User: The target is a DUF433 domain-containing protein from Solibacteraceae.

Target sequence: MSAEKRARLNEIVSADPQLMHGTPCFRGTRVPVHLLLDDLKSGATINEFLAGCPSVPRSFVEAYLELAQDLVAECVVS

Starting nanobody, numbered sequentially along its chain: DVQLVESGGGLVQPGGSLRLSCAASESIISLSAMAWYRQGPGEQRELVAVIMRAGSTYYADSVKGRFTISRDNAKNMVYLLMSNLRPEDTAVYYCNRLDPDPWGQGTQVTVSS

In silico complex, binder last:
């Protein structure tokens, strides 16, 4: 993973051992990032997810999804 | 301001079960990600379980497989079913939004033989 992608990830996700036992959360919140994907898999929209978690910026959700796409592509190519 | 009222706590033997309830004075529960927290004697309050508006769930590792969070949006209620309780689960349990409002009084759960 490039230093650029790591820096982008660190801007939107944190894994603090003292918060949520190190579970990756959207930075500045207690909202685990995997719950976004779980909601989407169950048929919820991004707007529905954000309405339930107003502390999570929409830009963080969009950046998270873009980074996930980029990392999957990187793993397949390498 | 939303008031959240926890109930259902009590004294139970190790291995027992309890169901906690959380009621709100407004429909906020149906619109929000909700969570149960707990605070043991001399400890910091910790997140126990989360239920998203759409029903996705998260559990702390210490309770995974033993606790089940659920919601009934029509009744504006959130529940925590606790099974196979251990002395380490002794705490005051609080219901709140995942982005928490002011805390209610909580409900005491005591697991002791």
């Amino acid at each position: 993973m490039s230093a650029e992608k790591r820096a982008r990830l660190n801007e939107i996700v944190s894994a603090d051992p003292q918060l949520m036992h190190g579970t990756p959360c959207f930075r500045g919140t207690r909202v685990p990032v995997h719950l976004l994907l779980d909601d989407l898999k169950s048929g919820a929209t991004i707007n529905e997810f954000l309405a339930g978690c107003p502390s999570v910026p929409r830009s963080f959700v969009e950046a998270y999804l873009e980074l996930a796409q980029d990392l999957v592509a990187e793993c397949v190519v390498s | 301001d939303v008031q959240l009222v926890e109930s259902g706590g009590g004294l139970v033997q190790p291995g027992g079960s309890l169901r906690l309830s959380c009621a709100a004075s407004e429909s906020i529960i149906s619109l929000s990600a909700m969570a149960w927290y707990r605070q043991g004697p001399g400890e910091q309050r910790e997140l126990v379980a989360v239920i998203m508006r759409a029903g996705s769930t998260y559990y702390a590792d210490s309770v995974k497989g033993r606790f089940t969070i659920s919601r009934d949006n029509a009744k504006n209620m959130v529940y925590l079913l606790m099974s196979n309780l251990r002395p380490e689960d002794t705490a005051v349990y609080y219901c709140n939004r995942l982005d928490p409002d002011p805390w209610g009084q909580g409900t005491q759960v005591t697991v002791s033989s």

All structures and binding effects discussed here are computed, not measured.

What does V50F, in the binder's CDR2, do?

Expert: It is predicted to bind far more weakly than the starting design, which remains the incumbent. V50 rests against the target's L35, and with phenylalanine there the complex cannot be modelled reliably. The ring may be too large for the space valine fills.

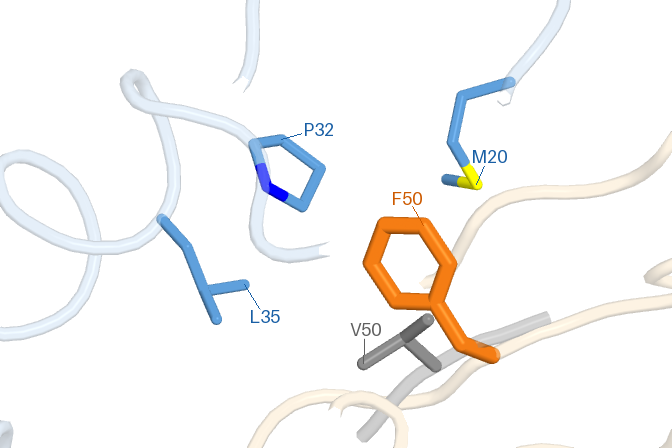
V50F near the target's M20, P32 and L35, with the old side chain in gray, the new one in orange and target residues in blue. Throughout, dashed lines are the polar contacts of just the one model drawn; the discussion ignores those that don't recur across predictions.

User: What about Y58Q in CDR2 together with L98Y in CDR3?

Expert: The pair is a large predicted loss. In the incumbent, Y58 lies against the target's M20, P32, H34 and L35 and hydrogen bonds to its T23, while binder L98 touches the target's R30 and V31. The variant has no dependable binding geometry. Both substitutions disturb largely nonpolar contacts, and either could be responsible.

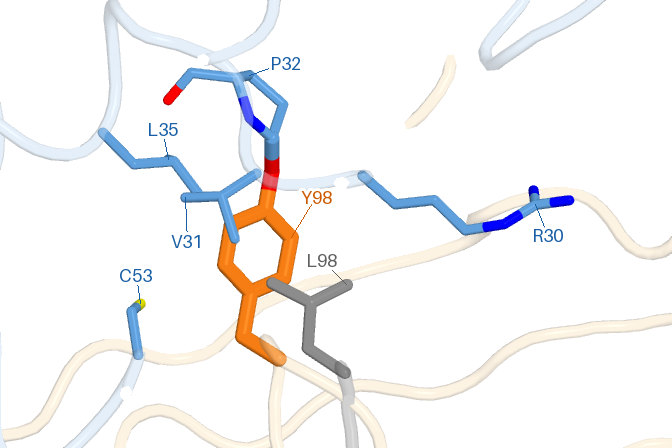
L98Y beside the target's R30, V31, P32, L35 and C53.

User: How do R53N and S56Y, both in CDR2, fare?

Expert: This variant is expected to be a much stronger binder and becomes the incumbent. N53 touches the target's G52, as arginine did. Y56 gives up serine's hydrogen bonds to the target's D39, bonds to D38 instead and lies against D38 and S42. Tyrosine plausibly suits this polar helix by offering both a broad surface and a hydroxyl, though the gain belongs to the pair.

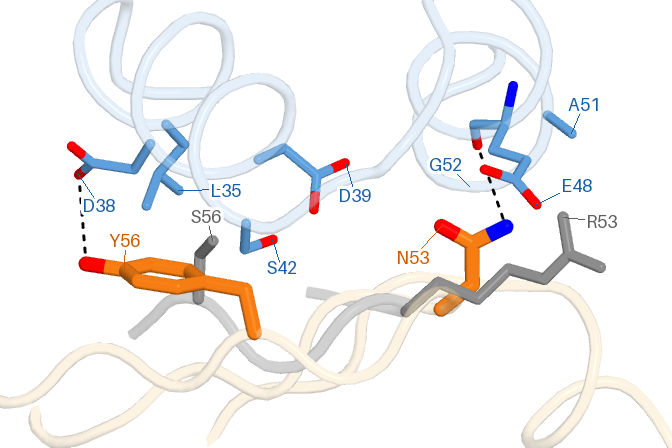
S56Y and R53N with the target's D38, D39, S42, E48 and G52.

User: And A54F, in the same loop?

Expert: It is predicted to bind more weakly, so alanine stays. A54 touches the target's A44, whereas phenylalanine leans on the target's E48, and binder Y56 loses its hold on the target's D38. The larger side chain may push the loop out of position.

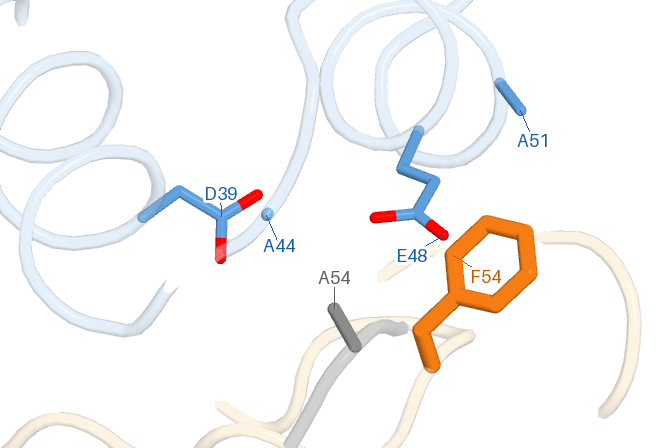
A54F near the target's D39, A44, E48 and A51.

User: What happens with A33N in CDR1?

Expert: A large predicted loss follows, and alanine is retained. A33 forms a backbone-to-backbone hydrogen bond with the target's G52. Asparagine still bonds to that backbone and adds contact with the glycine, so the local contacts do not explain the loss. Where main chains approach this closely, a larger polar group may be hard to accommodate.

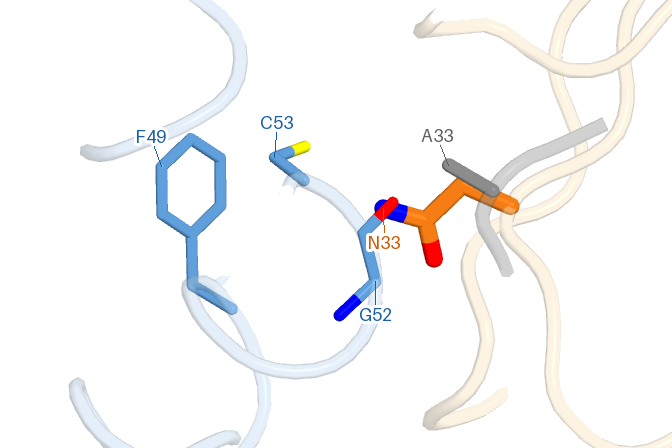
A33N beside the target's F49, G52 and C53.

User: What is the effect of P100G in CDR3?

Expert: The variant is predicted to bind more tightly and takes over as the incumbent. Proline only rests against the target's R30, while glycine forms a backbone hydrogen bond with it. Framework residue Y37 of the binder also gains a hydrogen bond to that arginine. Removing the proline ring probably lets the backbone settle around R30.

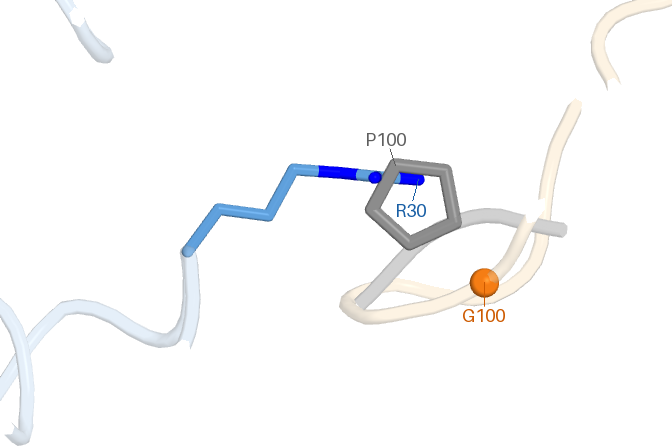
P100G next to the target's R30.

User: How does S32F in CDR1 compare?

Expert: It brings a predicted gain and is carried forward with R53N, S56Y and P100G. Serine only grazes the target's G52, but phenylalanine covers both G52 and P54. Glycine and proline offer exposed surfaces that suit an aromatic ring, a likely source of the gain. Binder N53 also picks up a hydrogen bond to the backbone of the target's E48.

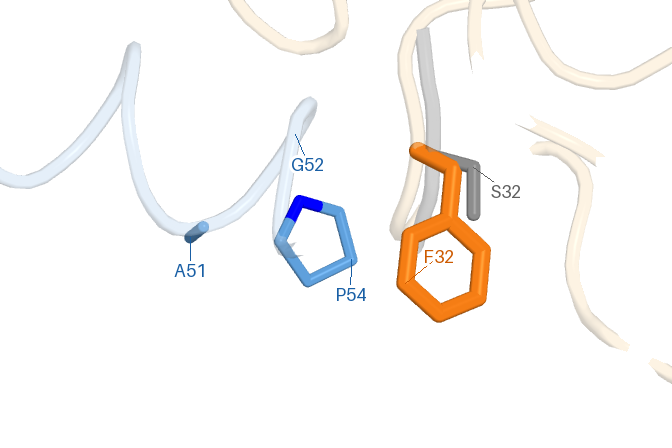
S32F with the target's A51, G52 and P54.

User: And A33E, next door?

Expert: This is expected to be a far weaker binder than the incumbent. Glutamate keeps alanine's backbone bond to the target's G52 and also touches C53, but places a negative charge near the target's D39. Binder N53 loses its contacts with the target's E48 and G52. Repulsion may contribute, yet neutral asparagine also fares badly at position 33, suggesting that size or polarity matters too.

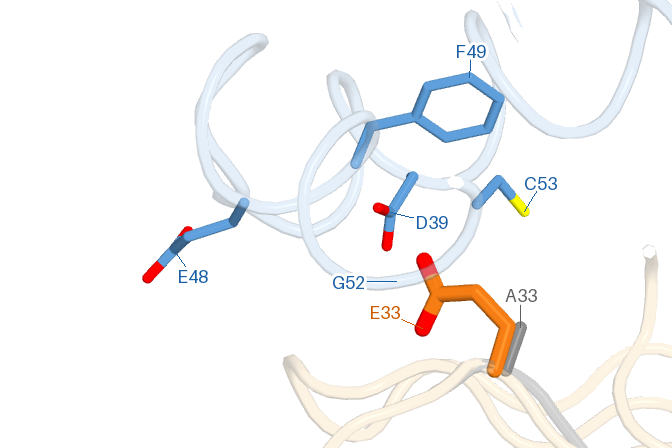
A33E near the target's D39, E48, F49, G52 and C53.

User: What do A54T in CDR2 and D99S in CDR3 do together?

Expert: They are predicted to weaken binding, and neither is kept. Where alanine now makes only glancing contact, T54 hydrogen bonds to the target's D39 and touches A44. S99 preserves aspartate's bonds to the target's S55, trading contact with V31 for P54. However, binder L98 and G100 lose their backbone bonds to the target's R30, which may outweigh the new bond. The substitutions' separate effects are unknown.

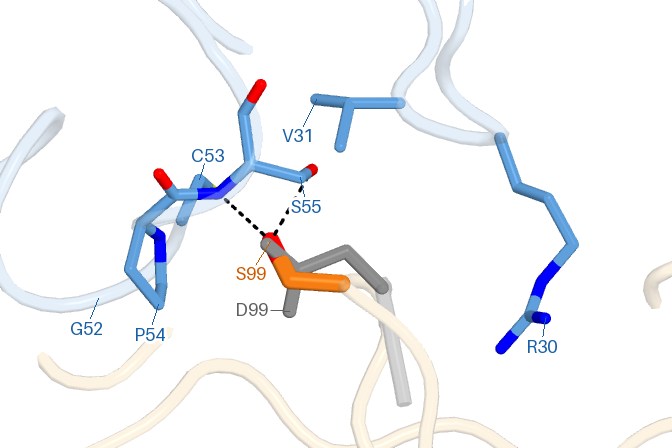
D99S among the target's R30, V31, C53, P54 and S55.

User: What about L31R in CDR1 with Y58F in CDR2?

Expert: Predicted binding is essentially unchanged, and the incumbent stands. Arginine, like leucine, only skims the target's A51 and G52. F58 sits against the target's H34 and L35 just as tyrosine does. Unless the effects cancel, the hydroxyl at position 58 is dispensable at this stage and position 31 contributes little.

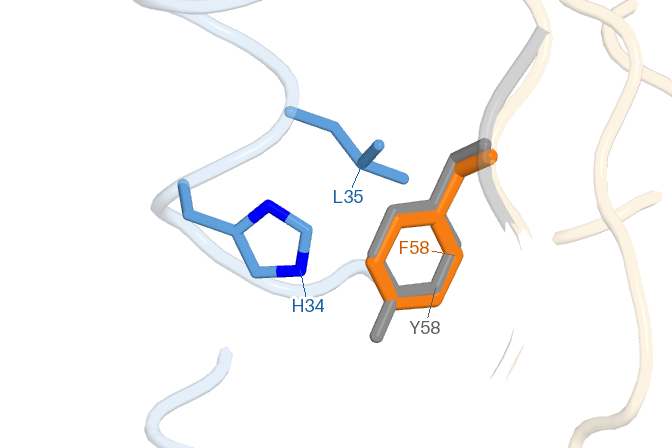
Y58F against the target's H34 and L35.

User: How does Y56H fare?

Expert: It is expected to be a weaker binder, so tyrosine remains. Histidine still touches the target's D38 and S42, but its hydrogen bond goes to S42 instead of D38. Since this substitution comes alone, it supports tyrosine specifically, perhaps because the longer side chain can deliver a hydroxyl to the carboxylate.

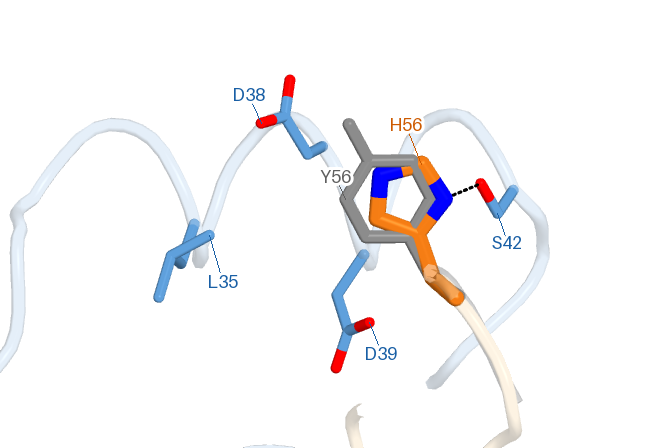
Y56H with the target's L35, D38, D39 and S42.

User: And L98P in CDR3?

Expert: The predicted loss is large. Proline retains the backbone hydrogen bond to the target's R30 but gives up leucine's contacts with V31 and L35. The binder's framework also slips, with L47 leaving the target's M20. Leucine appears to fill a hydrophobic patch that the short proline ring cannot reach.

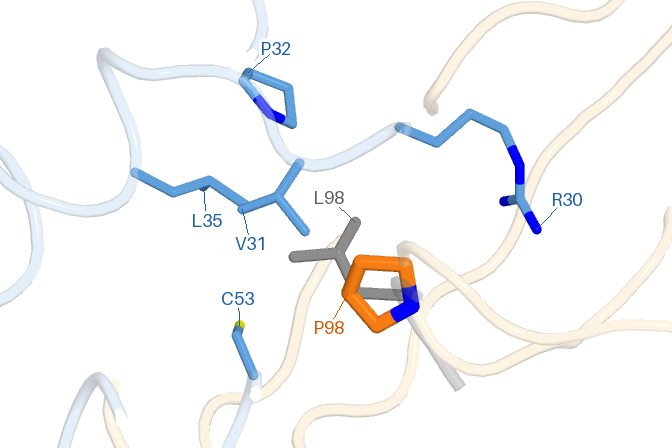
L98P near the target's R30, V31, P32, L35 and C53.

User: What does Y58L do?

Expert: It is predicted to bind more weakly than the incumbent. Leucine meets the same target residues as tyrosine, H34 and L35, so the partners alone do not explain the difference, although binder Q44 loses contact with the target's P17 and H21. Given that phenylalanine appears tolerated, a flat ring may fit here better than a branched chain.

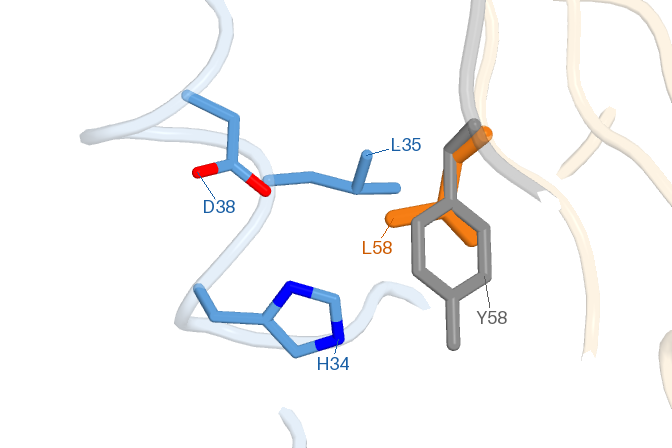
Y58L beside the target's H34, L35 and D38.

User: What about M52L in CDR2 combined with R97L in CDR3?

Expert: The combination gives a predicted loss and is dropped. M52 touches the target's D39 and F49, while leucine keeps D39 but exchanges F49 for L35. At binder position 97, the backbone hydrogen bond to the target's R30 fades to a marginal contact. Methionine's flexible reach toward F49 may matter, but this variant cannot separate the two changes.

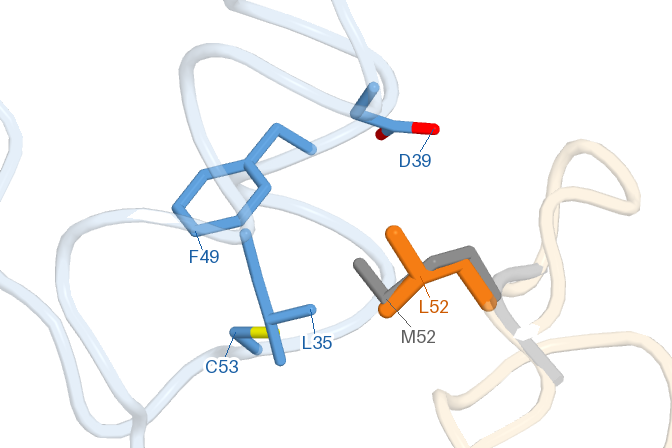
M52L with the target's L35, D39, F49 and C53.

User: How does Y58P compare?

Expert: This variant is expected to be a weaker binder. Proline keeps tyrosine's contact with the target's L35 but not with H34. Nearby, binder V50 comes away from the target's L35, and binder Y56 loses its bond to the target's D38. Besides offering less surface, proline probably distorts the strand that positions these residues.

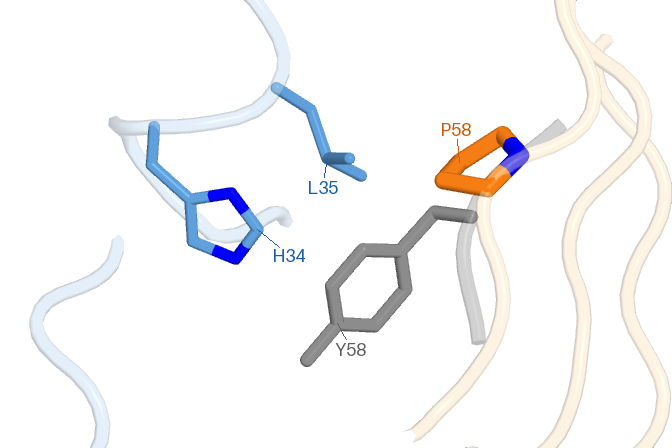
Y58P near the target's H34 and L35.

User: What happens with Y56S and L98F together?

Expert: They are predicted to bind much more weakly, leaving the incumbent in place. Serine hydrogen bonds to the target's D39 and S42 but abandons D38. F98 adds the target's P32 and C53 to leucine's contacts with V31 and L35, yet loses the backbone bond to R30. The ring may crowd the site, although undoing S56Y could also account for the loss.

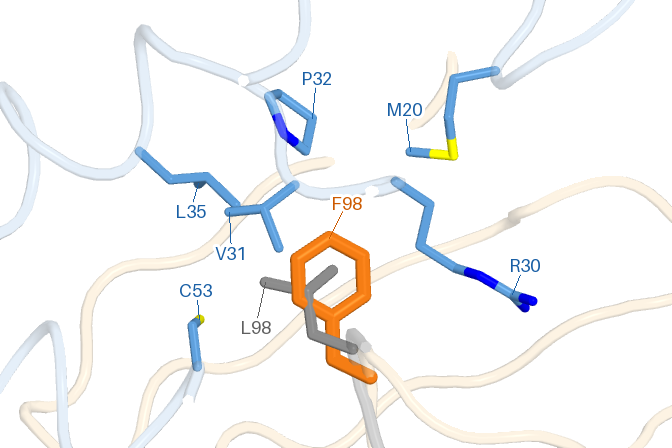
L98F among the target's R30, V31, P32, L35 and C53.

User: And L31E with Y56R?

Expert: That pairing is a large predicted loss. E31 stays at the fringe, scarcely meeting the target's A51 and G52. R56 might seem suited to the target's acidic D38 and D39, but it lies against S42 and A44 without forming a salt bridge, and tyrosine's bond to D38 disappears. This fits the other results at position 56, though the added glutamate may share responsibility.

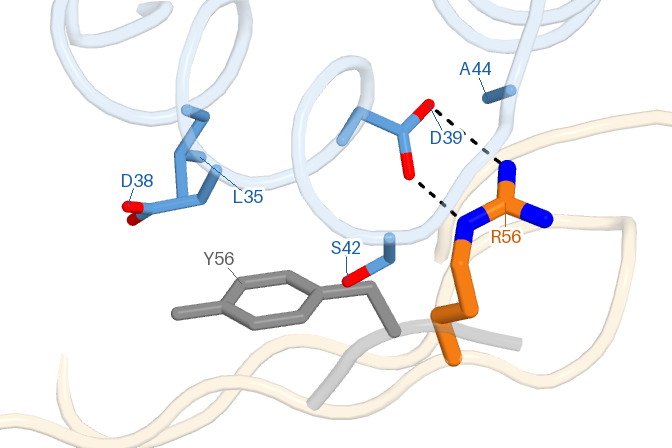
Y56R near the target's D38, D39, S42 and A44.

User: What is the effect of R97Y?

Expert: It is expected to bind about as well as the incumbent, which is kept. Tyrosine only brushes the target's R30, and the backbone bonds to it from binder positions 97 and 98 are lost. Binder D99 gains a bond to the backbone of the target's R30, possibly compensating. The arginine side chain at position 97 therefore seems inessential.

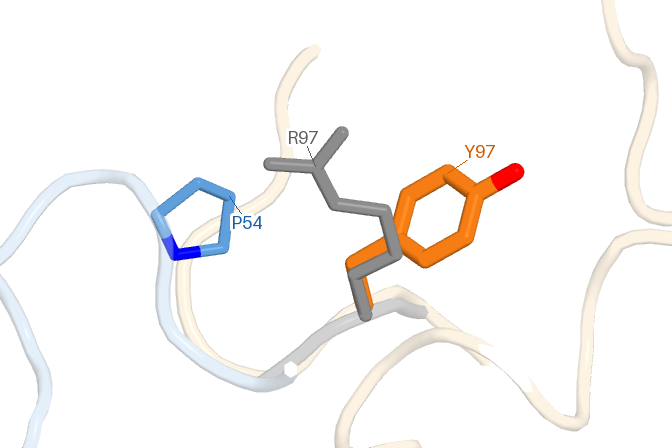
R97Y with the target's P54.

User: Which design is best overall, and what does this target want from a binder?

Expert: The best carries S32F, R53N, S56Y and P100G. It is predicted to bind far more tightly than the starting nanobody, with a confidently modelled interface.

Final sequence: DVQLVESGGGLVQPGGSLRLSCAASESIISLFAMAWYRQGPGEQRELVAVIMNAGYTYYADSVKGRFTISRDNAKNMVYLLMSNLRPEDTAVYYCNRLDGDPWGQGTQVTVSS

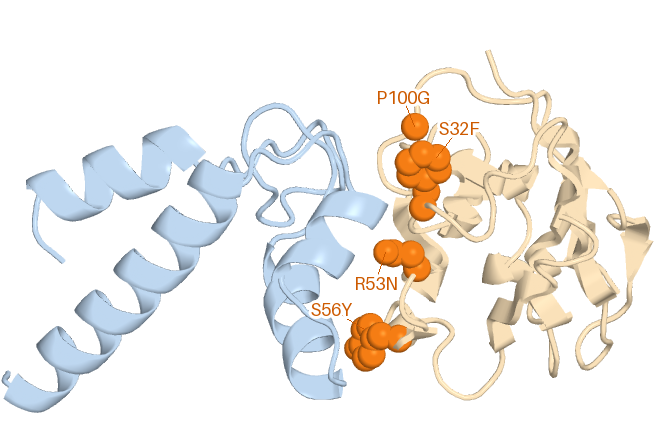
The final complex, with the target in pale blue, the binder in pale orange and side chains that differ from the start as orange spheres.

The predictions favor well-fitted hydrophobic side chains around the target's L35: valine at binder position 50, leucine at 98, which also touches the target's V31, and an aromatic ring at 58, which also meets its H34. They favor tyrosine at 56, bonding to the target's D38, and phenylalanine at 32, covering its G52 and P54, beside a small alanine at 33.

In CDR3 they favor glycine at 100, allowing a backbone bond to the target's R30, which framework Y37 and W103 also contact. Binder M52, N53 and D99 engage the target's F49, E48 and S55 respectively, though none is varied alone. Positions 31 and 97 appear more permissive.

The predictions disfavor bulk at 50 and 54, larger polar or acidic residues at 33, histidine at 56, leucine at 58, and proline at 58, 98 or 100. Aromatics at 98 and serine or arginine at 56 also fare poorly, but only in paired substitutions. An added contact is not enough for a predicted gain, especially when the hold on the target's R30 or D38 is lost in exchange.